# Antibody edits against the FxLYD domain-containing protein of Bordetella pertussis

Target sequence: MTGSLSNQGAKRIGRAWVVFALYDSQGREIGRVKEQSIGPIAPGEIWQIRSTTPQPFERFSAIEIKAE

Starting Fv, with the heavy chain (HC) and light chain (LC) each numbered sequentially: VH: EVQLVESGGGLIQPGGSLRLSCSASEFSFSDNIMTWVRQAPGKGLEWVSIIDFGLSPEYADSVKGRFSISRDDSRNTLYLQMNSLRAEDTAVYYCARTPIGFSDVELVSPIDIWGQGTMVTVSS VL: QSALTQPPSASGSPGQSVTISCTGTRSDLGGYDYVSWYQQHPGKAPKLIISENSKRPSGVPARFSGSKSGNRASLTVSGLQTEDEADYYCSSQGPPPLATVFGTGTKVTVL

Co-folded model of the target and the binder:
Amino acid sequence: MTGSLSNQGAKRIGRAWVVFALYDSQGREIGRVKEQSIGPIAPGEIWQIRSTTPQPFERFSAIEIKAE
Amino acid sequence: EVQLVESGGGLIQPGGSLRLSCSASEFSFSDNIMTWVRQAPGKGLEWVSIIDFGLSPEYADSVKGRFSISRDDSRNTLYLQMNSLRAEDTAVYYCARTPIGFSDVELVSPIDIWGQGTMVTVSS
Amino acid sequence: QSALTQPPSASGSPGQSVTISCTGTRSDLGGYDYVSWYQQHPGKAPKLIISENSKRPSGVPARFSGSKSGNRASLTVSGLQTEDEADYYCSSQGPPPLATVFGTGTKVTVL
Repeated sequence: MTGSLSNQGAKRIGRAWVVFALYDSQGREIGRVKEQSIGPIAPGEIWQIRSTTPQPFERFSAIEIKAE
Repeated sequence: EVQLVESGGGLIQPGGSLRLSCSASEFSFSDNIMTWVRQAPGKGLEWVSIIDFGLSPEYADSVKGRFSISRDDSRNTLYLQMNSLRAEDTAVYYCARTPIGFSDVELVSPIDIWGQGTMVTVSS
Repeated sequence: QSALTQPPSASGSPGQSVTISCTGTRSDLGGYDYVSWYQQHPGKAPKLIISENSKRPSGVPARFSGSKSGNRASLTVSGLQTEDEADYYCSSQGPPPLATVFGTGTKVTVL
């Protein structure tokens, strides 16, 4: 699971995270994975999200995206 | 330069189907949220659908159940399958990129790149 | 779906200022407080001119400025020029799955 989130503002972001929901071939939610930035995200910096899970899945969805 | 080029528009009768394509170049297509926005002649902008990196697609109520958005990341192409077309679907359809990120702690996703649009006319 | 409310038209003479309002409710916007503005010349695709309520992308003239207070956002075009004659749309985006709401649009005429 990959994605990119940018700091489009003028202030440093101390921490960011995303929650991915995992779905099977029938569209049922079968798990969740939380991924967190390693460190702060400077203005203009891009957080390259790379998340893995041993659980097989058909689709995933970012259901929560937050920063502090 | 970053470019989005729509194709597949044309004249179709009510009840017909049409598939729009949007070719993307000069950016990491698979890492970006893509959207369709339409504009009926002489009218304002109307959001149609969004698809992002692995999210379930979302649709405006006016097209839900009739339209299907998809993407082929290996071909850098966004699609809109339009079924059961109606006269009110007549519009220019824009393909657009919406990079997602933060401003301070708030999530933002402006539409930063627009295609030139493709015209769909639904008429008897 | 709800649309953000804009005046249908606004006008000014060259060198004057024009301000366009954009109004919505917090419940209609789904918790995101940030507004973008798009300029559209006739027969052309829209162009992003303001993001994050007030931020100008590179290449957008400083005479374009934006602000937001509560559920009301504003775009001001100062030092009005003939090329500013266009349609202007505000937009906001909800939380995931990221549905987008556009404003009703404002036609700016340069007299």

All structures and binding effects here are computed predictions and would need testing at the bench.

## HC I100S

HC I100S gives a large predicted loss against the starting design, which is kept. In CDR-H3, HC Ile100 rests against target Leu5 and shares a backbone hydrogen bond with target Ser6. The mutant cannot be placed reliably, so its contacts are unknown. A small, polar serine probably covers the leucine poorly.

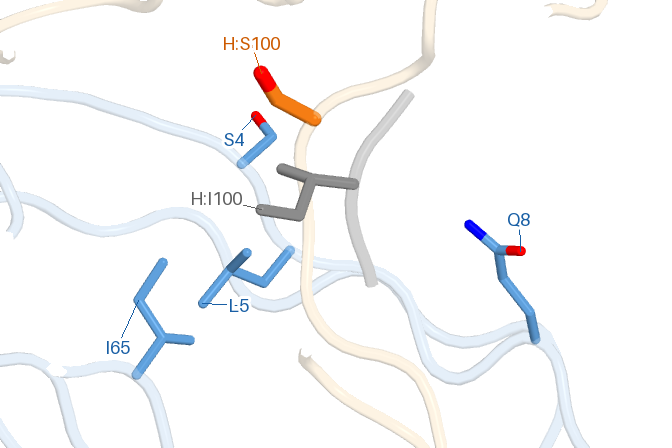
HC I100S is overlaid on the earlier pose, with the old side chain gray, the new one orange, and target Ser4, Leu5, Gln8 and Ile65 blue. The close-ups each come from a single predicted structure, whose polar contacts are dashed; some don't hold up in repeat predictions, and the text doesn't count them.

## LC P96I

With LC P96I, predicted binding is essentially unchanged, and the edit is not kept. The CDR-L3 proline touches target Ile65, while isoleucine extends along the target strand from Ala62 to Ile65. Here, wider contact brings no evident benefit.

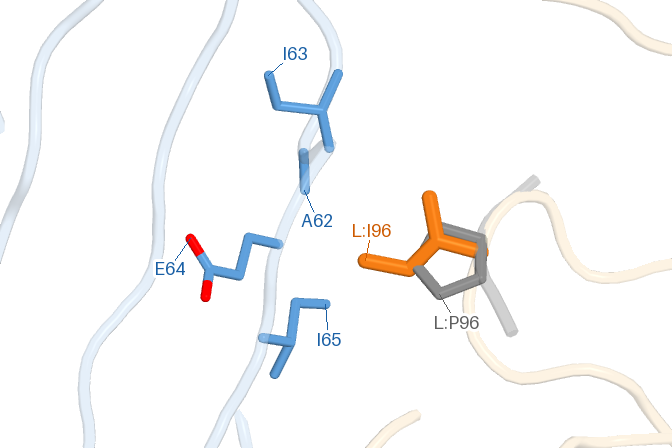
LC P96I is shown with target Ala62, Ile63, Glu64 and Ile65.

## HC F102Y

HC F102Y makes a far poorer predicted binder and is dropped. HC Phe102, in CDR-H3, nestles among target Leu5, Ile13, Ala16, Ile65, Lys66 and Ala67, while its backbone hydrogen-bonds to that of target Ser6, Gln8 and Gly9. The tyrosine mutant has no dependable pose. This mostly nonpolar pocket may lack the room or a polar partner for the added hydroxyl.

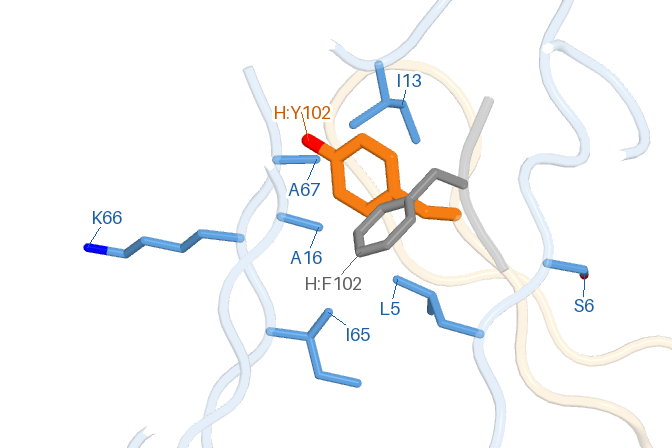
HC F102Y is shown with target Leu5, Ile13, Ala16, Ile65 and their neighbors.

## HC F102M

Predicted binding is reduced by HC F102M, so phenylalanine stays. The mutant's placement is too uncertain to read contacts from. Methionine is hydrophobic, but its flexible chain probably replaces a flat, rigid ring poorly between target Leu5, Ile13 and Ile65.

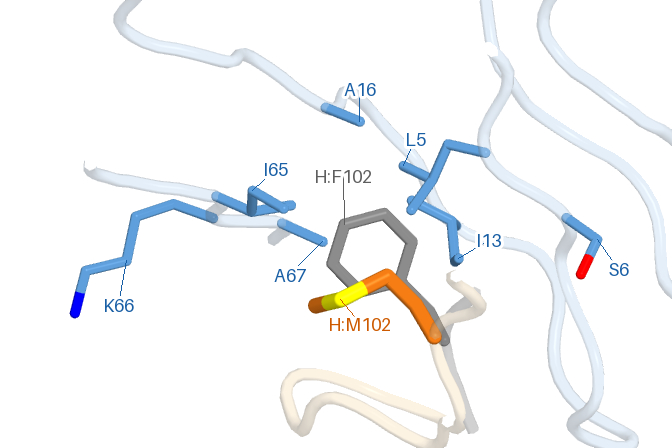
HC F102M is shown with target Leu5, Ile13, Ala16, Ile65 and their neighbors.

## HC V108Y

The modelled interface deteriorates sharply with HC V108Y, which is set aside. The CDR-H3 valine lies against Gln8 in a target loop, and no trustworthy pose emerges with tyrosine. The larger ring may crowd that loop or disturb CDR-H3 itself.

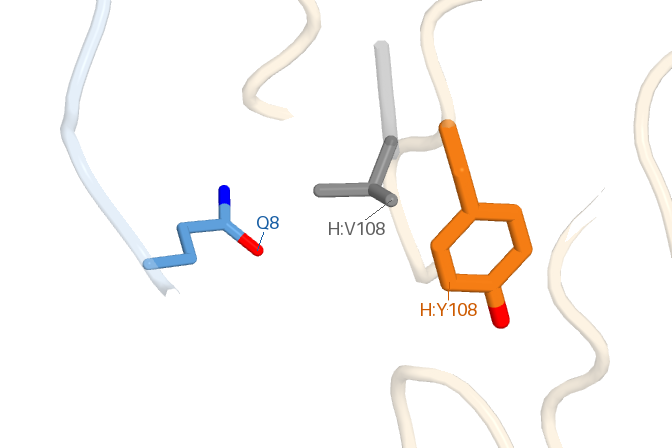
HC V108Y is overlaid on the earlier pose beside target Gln8.

## HC F102L

HC F102L brings a large predicted loss and is discarded. The model does not settle on a binding arrangement for this mutant. Leucine is nonpolar but shorter and branched, which suggests that the pocket around HC Phe102 selects for shape as well as hydrophobicity.

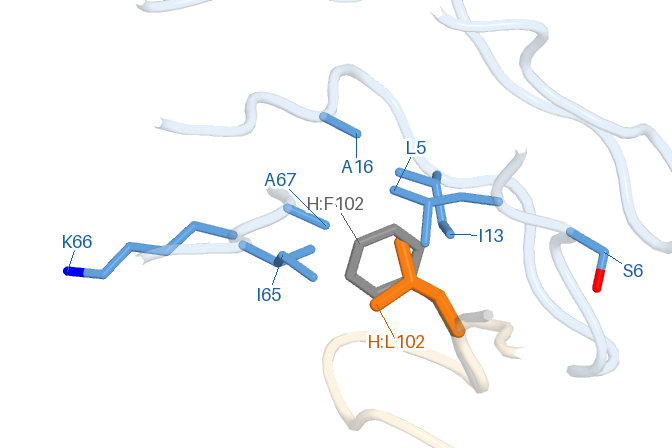
HC F102L is shown with target Leu5, Ile13, Ala16, Ile65 and their neighbors.

## HC P99D

With HC P99D, predicted binding is improved, and this mutant replaces the start as the best design so far. The CDR-H3 proline hydrogen-bonds to target Gln8 only through its backbone. Aspartate keeps that link and adds side-chain hydrogen bonds to target Ser6 and Gln8. A carboxylate suits these hydroxyl and amide donors, which plausibly accounts for the gain.

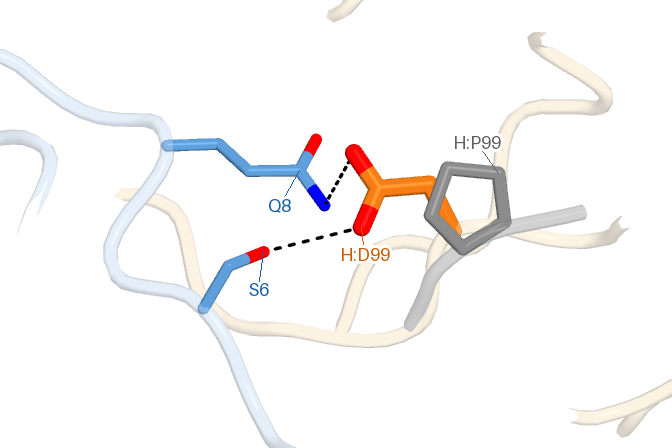
HC P99D is shown with target Ser6 and Gln8.

## HC V105P

Adding HC V105P to the P99D design makes the modelled interaction weaker, and valine is retained. This CDR-H3 valine touches target Ala67 and Glu68 at the end of a strand, whereas proline reaches only Ala67. Losing the Glu68 contact may explain the cost in this background.

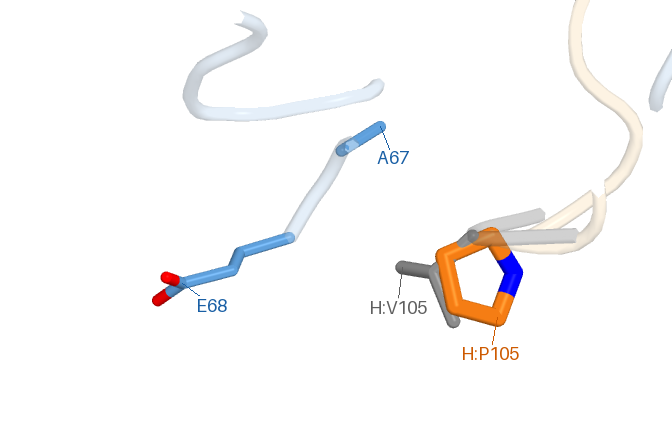
HC V105P is shown with target Ala67 and Glu68.

## HC D52L

HC D52L yields a predicted gain and joins P99D in the best design so far. Neither aspartate nor leucine at this CDR-H2 position makes a consistent contact with the target, so the contacts do not explain the result. Replacing a charge with a nonpolar group might act indirectly, through the loop's conformation.

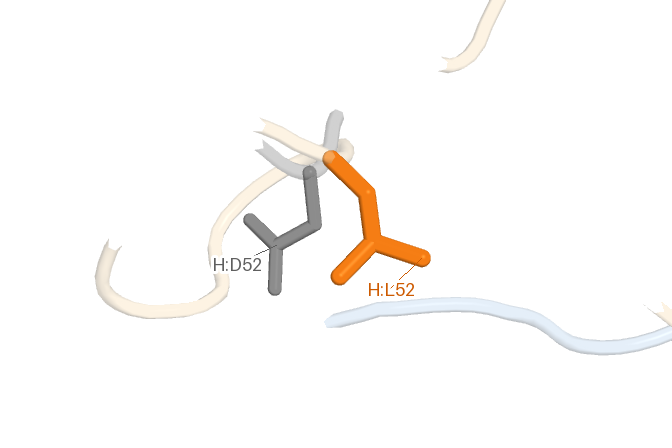
HC D52L is shown with the old binder overlaid on the new pose, and no target residue is near enough to draw.

## HC G54Y

HC G54Y leaves predicted binding about level with the best design so far and is not carried forward. The CDR-H2 glycine makes a main-chain hydrogen bond with target Thr2. Tyrosine preserves it and also leans on Thr2. The site seems to tolerate a ring without rewarding it.

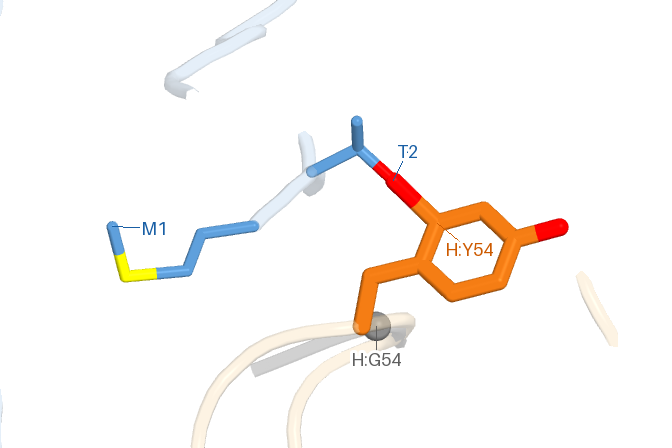
HC G54Y is shown with target Met1 and Thr2.

## HC F102M on D52L/P99D

In this background, HC F102M makes the modelled interaction much weaker and is rejected. Methionine occupies the phenylalanine's pocket but loses the contact with target Ala16 and the backbone bond to target Gly9.

Nearby contacts shift too. HC Ile100 gains a backbone bond to target Gln8, HC Glu106 meets target Lys66, and HC Val105 gains a backbone bond to target Ala67 while leaving Glu68. These additions apparently cannot make up for a less well filled pocket.

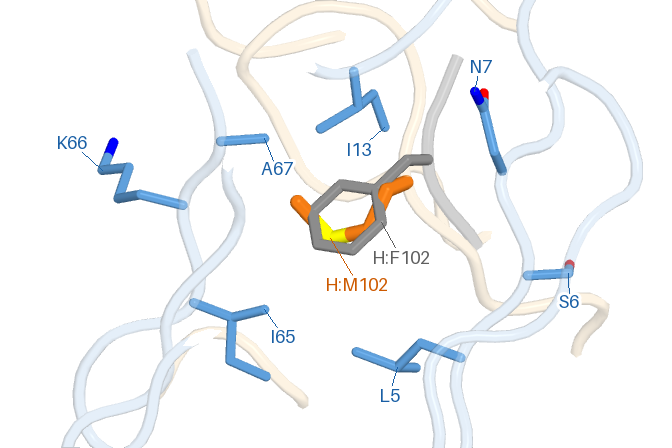
HC F102M is shown with target Leu5, Ile13, Ile65, Ala67 and their neighbors.

## HC L107F

Predicted binding is greatly reduced with HC L107F, so the CDR-H3 leucine remains. Both side chains sit against target Ile65, and the contacts alone do not account for the loss. One possibility is that the broader ring fits badly in a space that suits leucine.

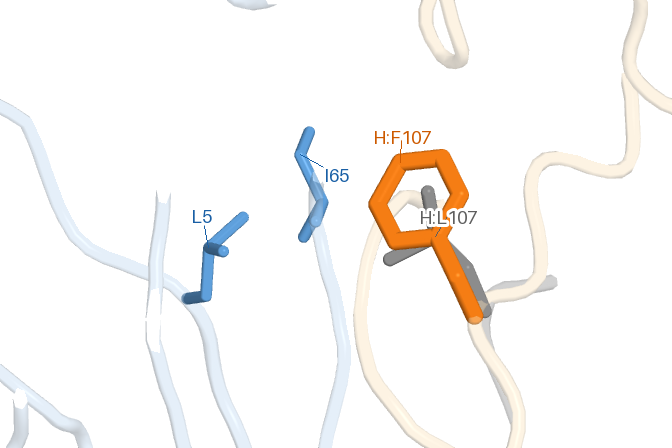
HC L107F is shown with target Leu5 and Ile65.

## HC G101Y

The modelled interface improves with HC G101Y, making HC D52L/P99D/G101Y the best design so far. Glycine at this CDR-H3 position only grazes target Ser6 and Gln8, while tyrosine lies against Gln8. Elsewhere, LC Pro97 gains contact with target Ala62, and HC Phe102 loses its backbone bond to target Gly9. The benefit probably comes from a ring covering the glutamine where there was no side chain before.

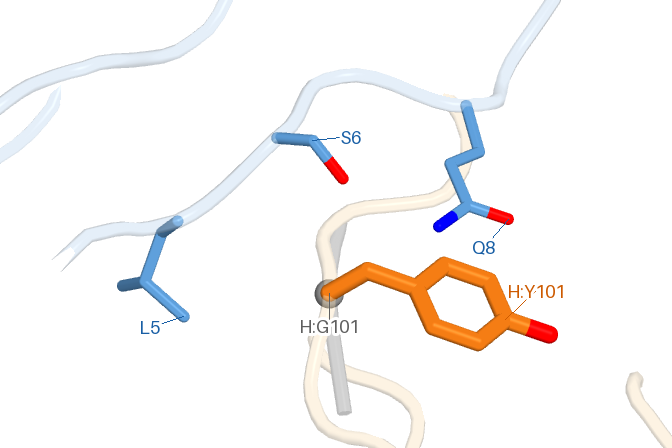
HC G101Y is shown with target Leu5, Ser6 and Gln8.

## HC F102D

HC F102D causes a steep predicted loss and is not adopted. No credible pose is found once the ring is gone. Aspartate would put a charge among target Leu5, Ile13 and Ile65, probably with little to repay the cost of shedding its water.

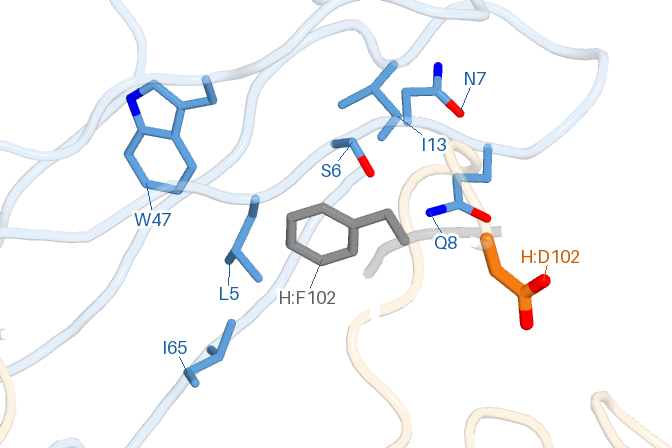
HC F102D is overlaid on the earlier pose with target Leu5, Ile13, Trp47, Ile65 and their neighbors.

## HC F102T

The HC F102T mutant is a much poorer predicted binder, and phenylalanine is kept. Its position on the target is unresolved. Threonine is uncharged, but it is short and partly polar, and would probably leave much of the pocket empty.

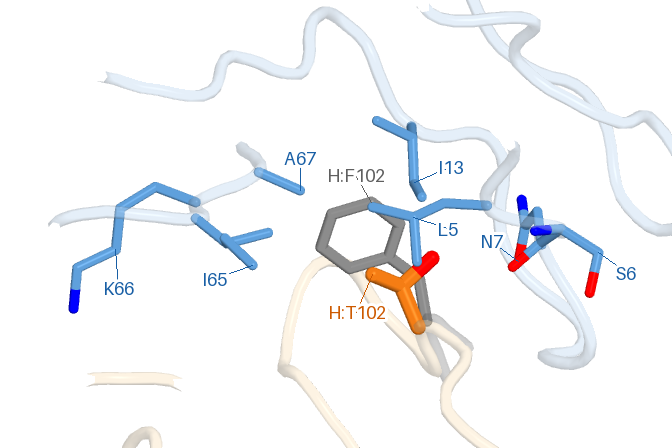
HC F102T is overlaid on the earlier pose with target Leu5, Ile13, Ile65, Ala67 and their neighbors.

## HC V105P on D52L/P99D/G101Y

Here HC V105P makes the modelled interaction stronger and becomes part of the best design so far. This time proline holds both of valine's contacts, target Ala67 and Glu68, and HC Asp104 newly touches target Gly9.

The same edit gave a predicted loss before D52L and G101Y were present. Proline restricts the backbone, so it may help only when the surrounding loop already sits in a compatible shape. The comparison does not show which of those earlier edits matters.

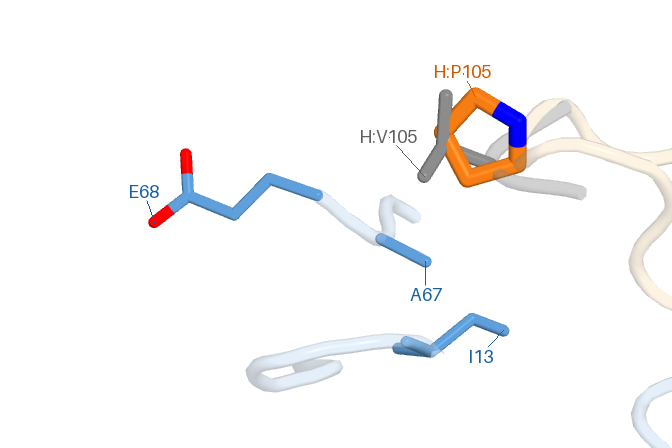
HC V105P is shown with target Ile13, Ala67 and Glu68.

## LC P97Y

With LC P97Y the modelled interface deteriorates, so the edit is left out. The CDR-L3 proline runs along target Ala62 to Ile65, but tyrosine touches only Ile63.

CDR-H2 contacts also rearrange. HC Phe53 meets target Gly3, and HC Ser56 trades packing on target Phe60 for a backbone bond to it and contact with Arg59. HC Gly54 loses its bond to target Thr2, and HC Glu58 no longer rests on target Ser61. The bulky ring may shift how the Fv sits on this strand.

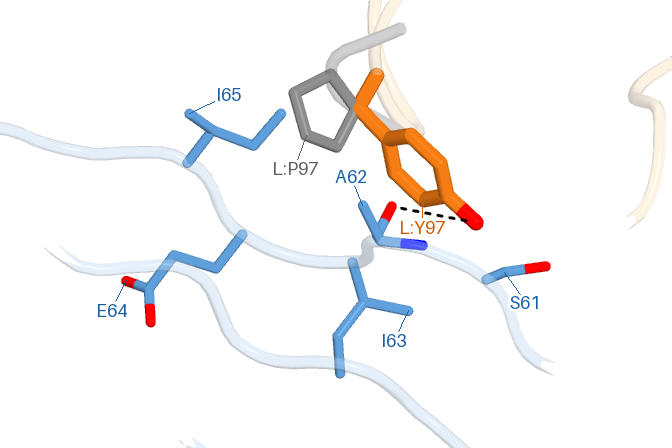
LC P97Y is shown with target Ser61, Ala62, Ile63, Glu64 and Ile65.

## HC Y101F

HC Y101F makes no appreciable difference to predicted binding, and tyrosine stays. Either ring lies against target Gln8, suggesting that the aromatic surface matters and the hydroxyl is dispensable.

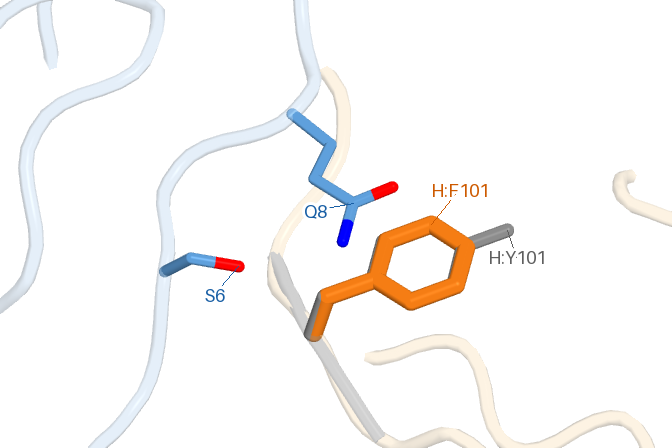
HC Y101F is shown with target Ser6 and Gln8.

## The final design

The best design overall is HC D52L/P99D/G101Y/V105P with the original LC. It is a far better predicted binder than the start, and its interface is modelled with confidence.

Final sequence: VH: EVQLVESGGGLIQPGGSLRLSCSASEFSFSDNIMTWVRQAPGKGLEWVSIILFGLSPEYADSVKGRFSISRDDSRNTLYLQMNSLRAEDTAVYYCARTDIYFSDPELVSPIDIWGQGTMVTVSS VL: QSALTQPPSASGSPGQSVTISCTGTRSDLGGYDYVSWYQQHPGKAPKLIISENSKRPSGVPARFSGSKSGNRASLTVSGLQTEDEADYYCSSQGPPPLATVFGTGTKVTVL

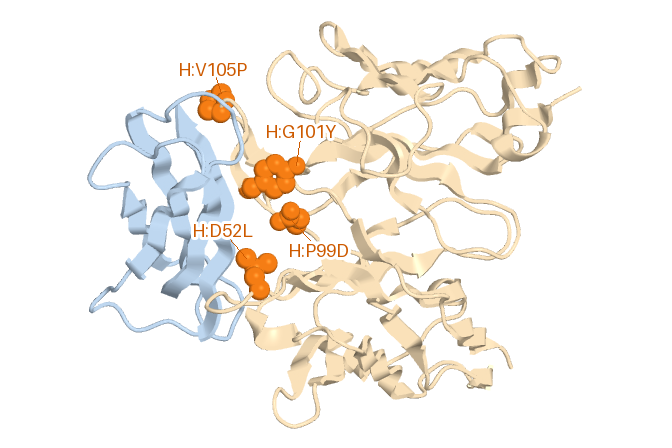
The final complex is shown with the target pale blue, the binder pale orange, and side chains that differ from the start as orange spheres.

## What this target wants from a binder

Above all, the predictions favor phenylalanine at HC 102. In the final model it sits among target Leu5, Ile13, Ala16, Trp47 and Ile65 to Ala67, with backbone bonds to Ser6 and Gln8. Tyrosine, methionine, leucine, aspartate and threonine all give predicted losses. Beside it, aliphatic HC Ile100 and Leu107 cover target Leu5 and Ile65.

Around target Gln8, the models favor an aromatic ring at HC 101, compact valine at HC 108 and aspartate at HC 99, although the aspartate's hydrogen bonds are not among the final model's contacts. HC Asp104 hydrogen-bonds to the backbone of target Ala10 and Lys11. Proline at HC 105 is favored only in the later background, where it keeps contact with both target Ala67 and Glu68.

Along target Phe60 to Ile65, the final model uses nonpolar HC Leu55, LC Pro97 and LC Leu98 for packing, and polar HC Ser56 and Glu58 for hydrogen bonds. Of these, only LC Pro97 is tested by an edit. Leucine is favored over aspartate at HC 52, for reasons that remain unclear.

The predictions argue against serine at HC 100 and against the aromatic replacements tried at HC 107, HC 108 and LC 97. Extra bulk at HC 54 or LC 96 adds contact without a predicted gain.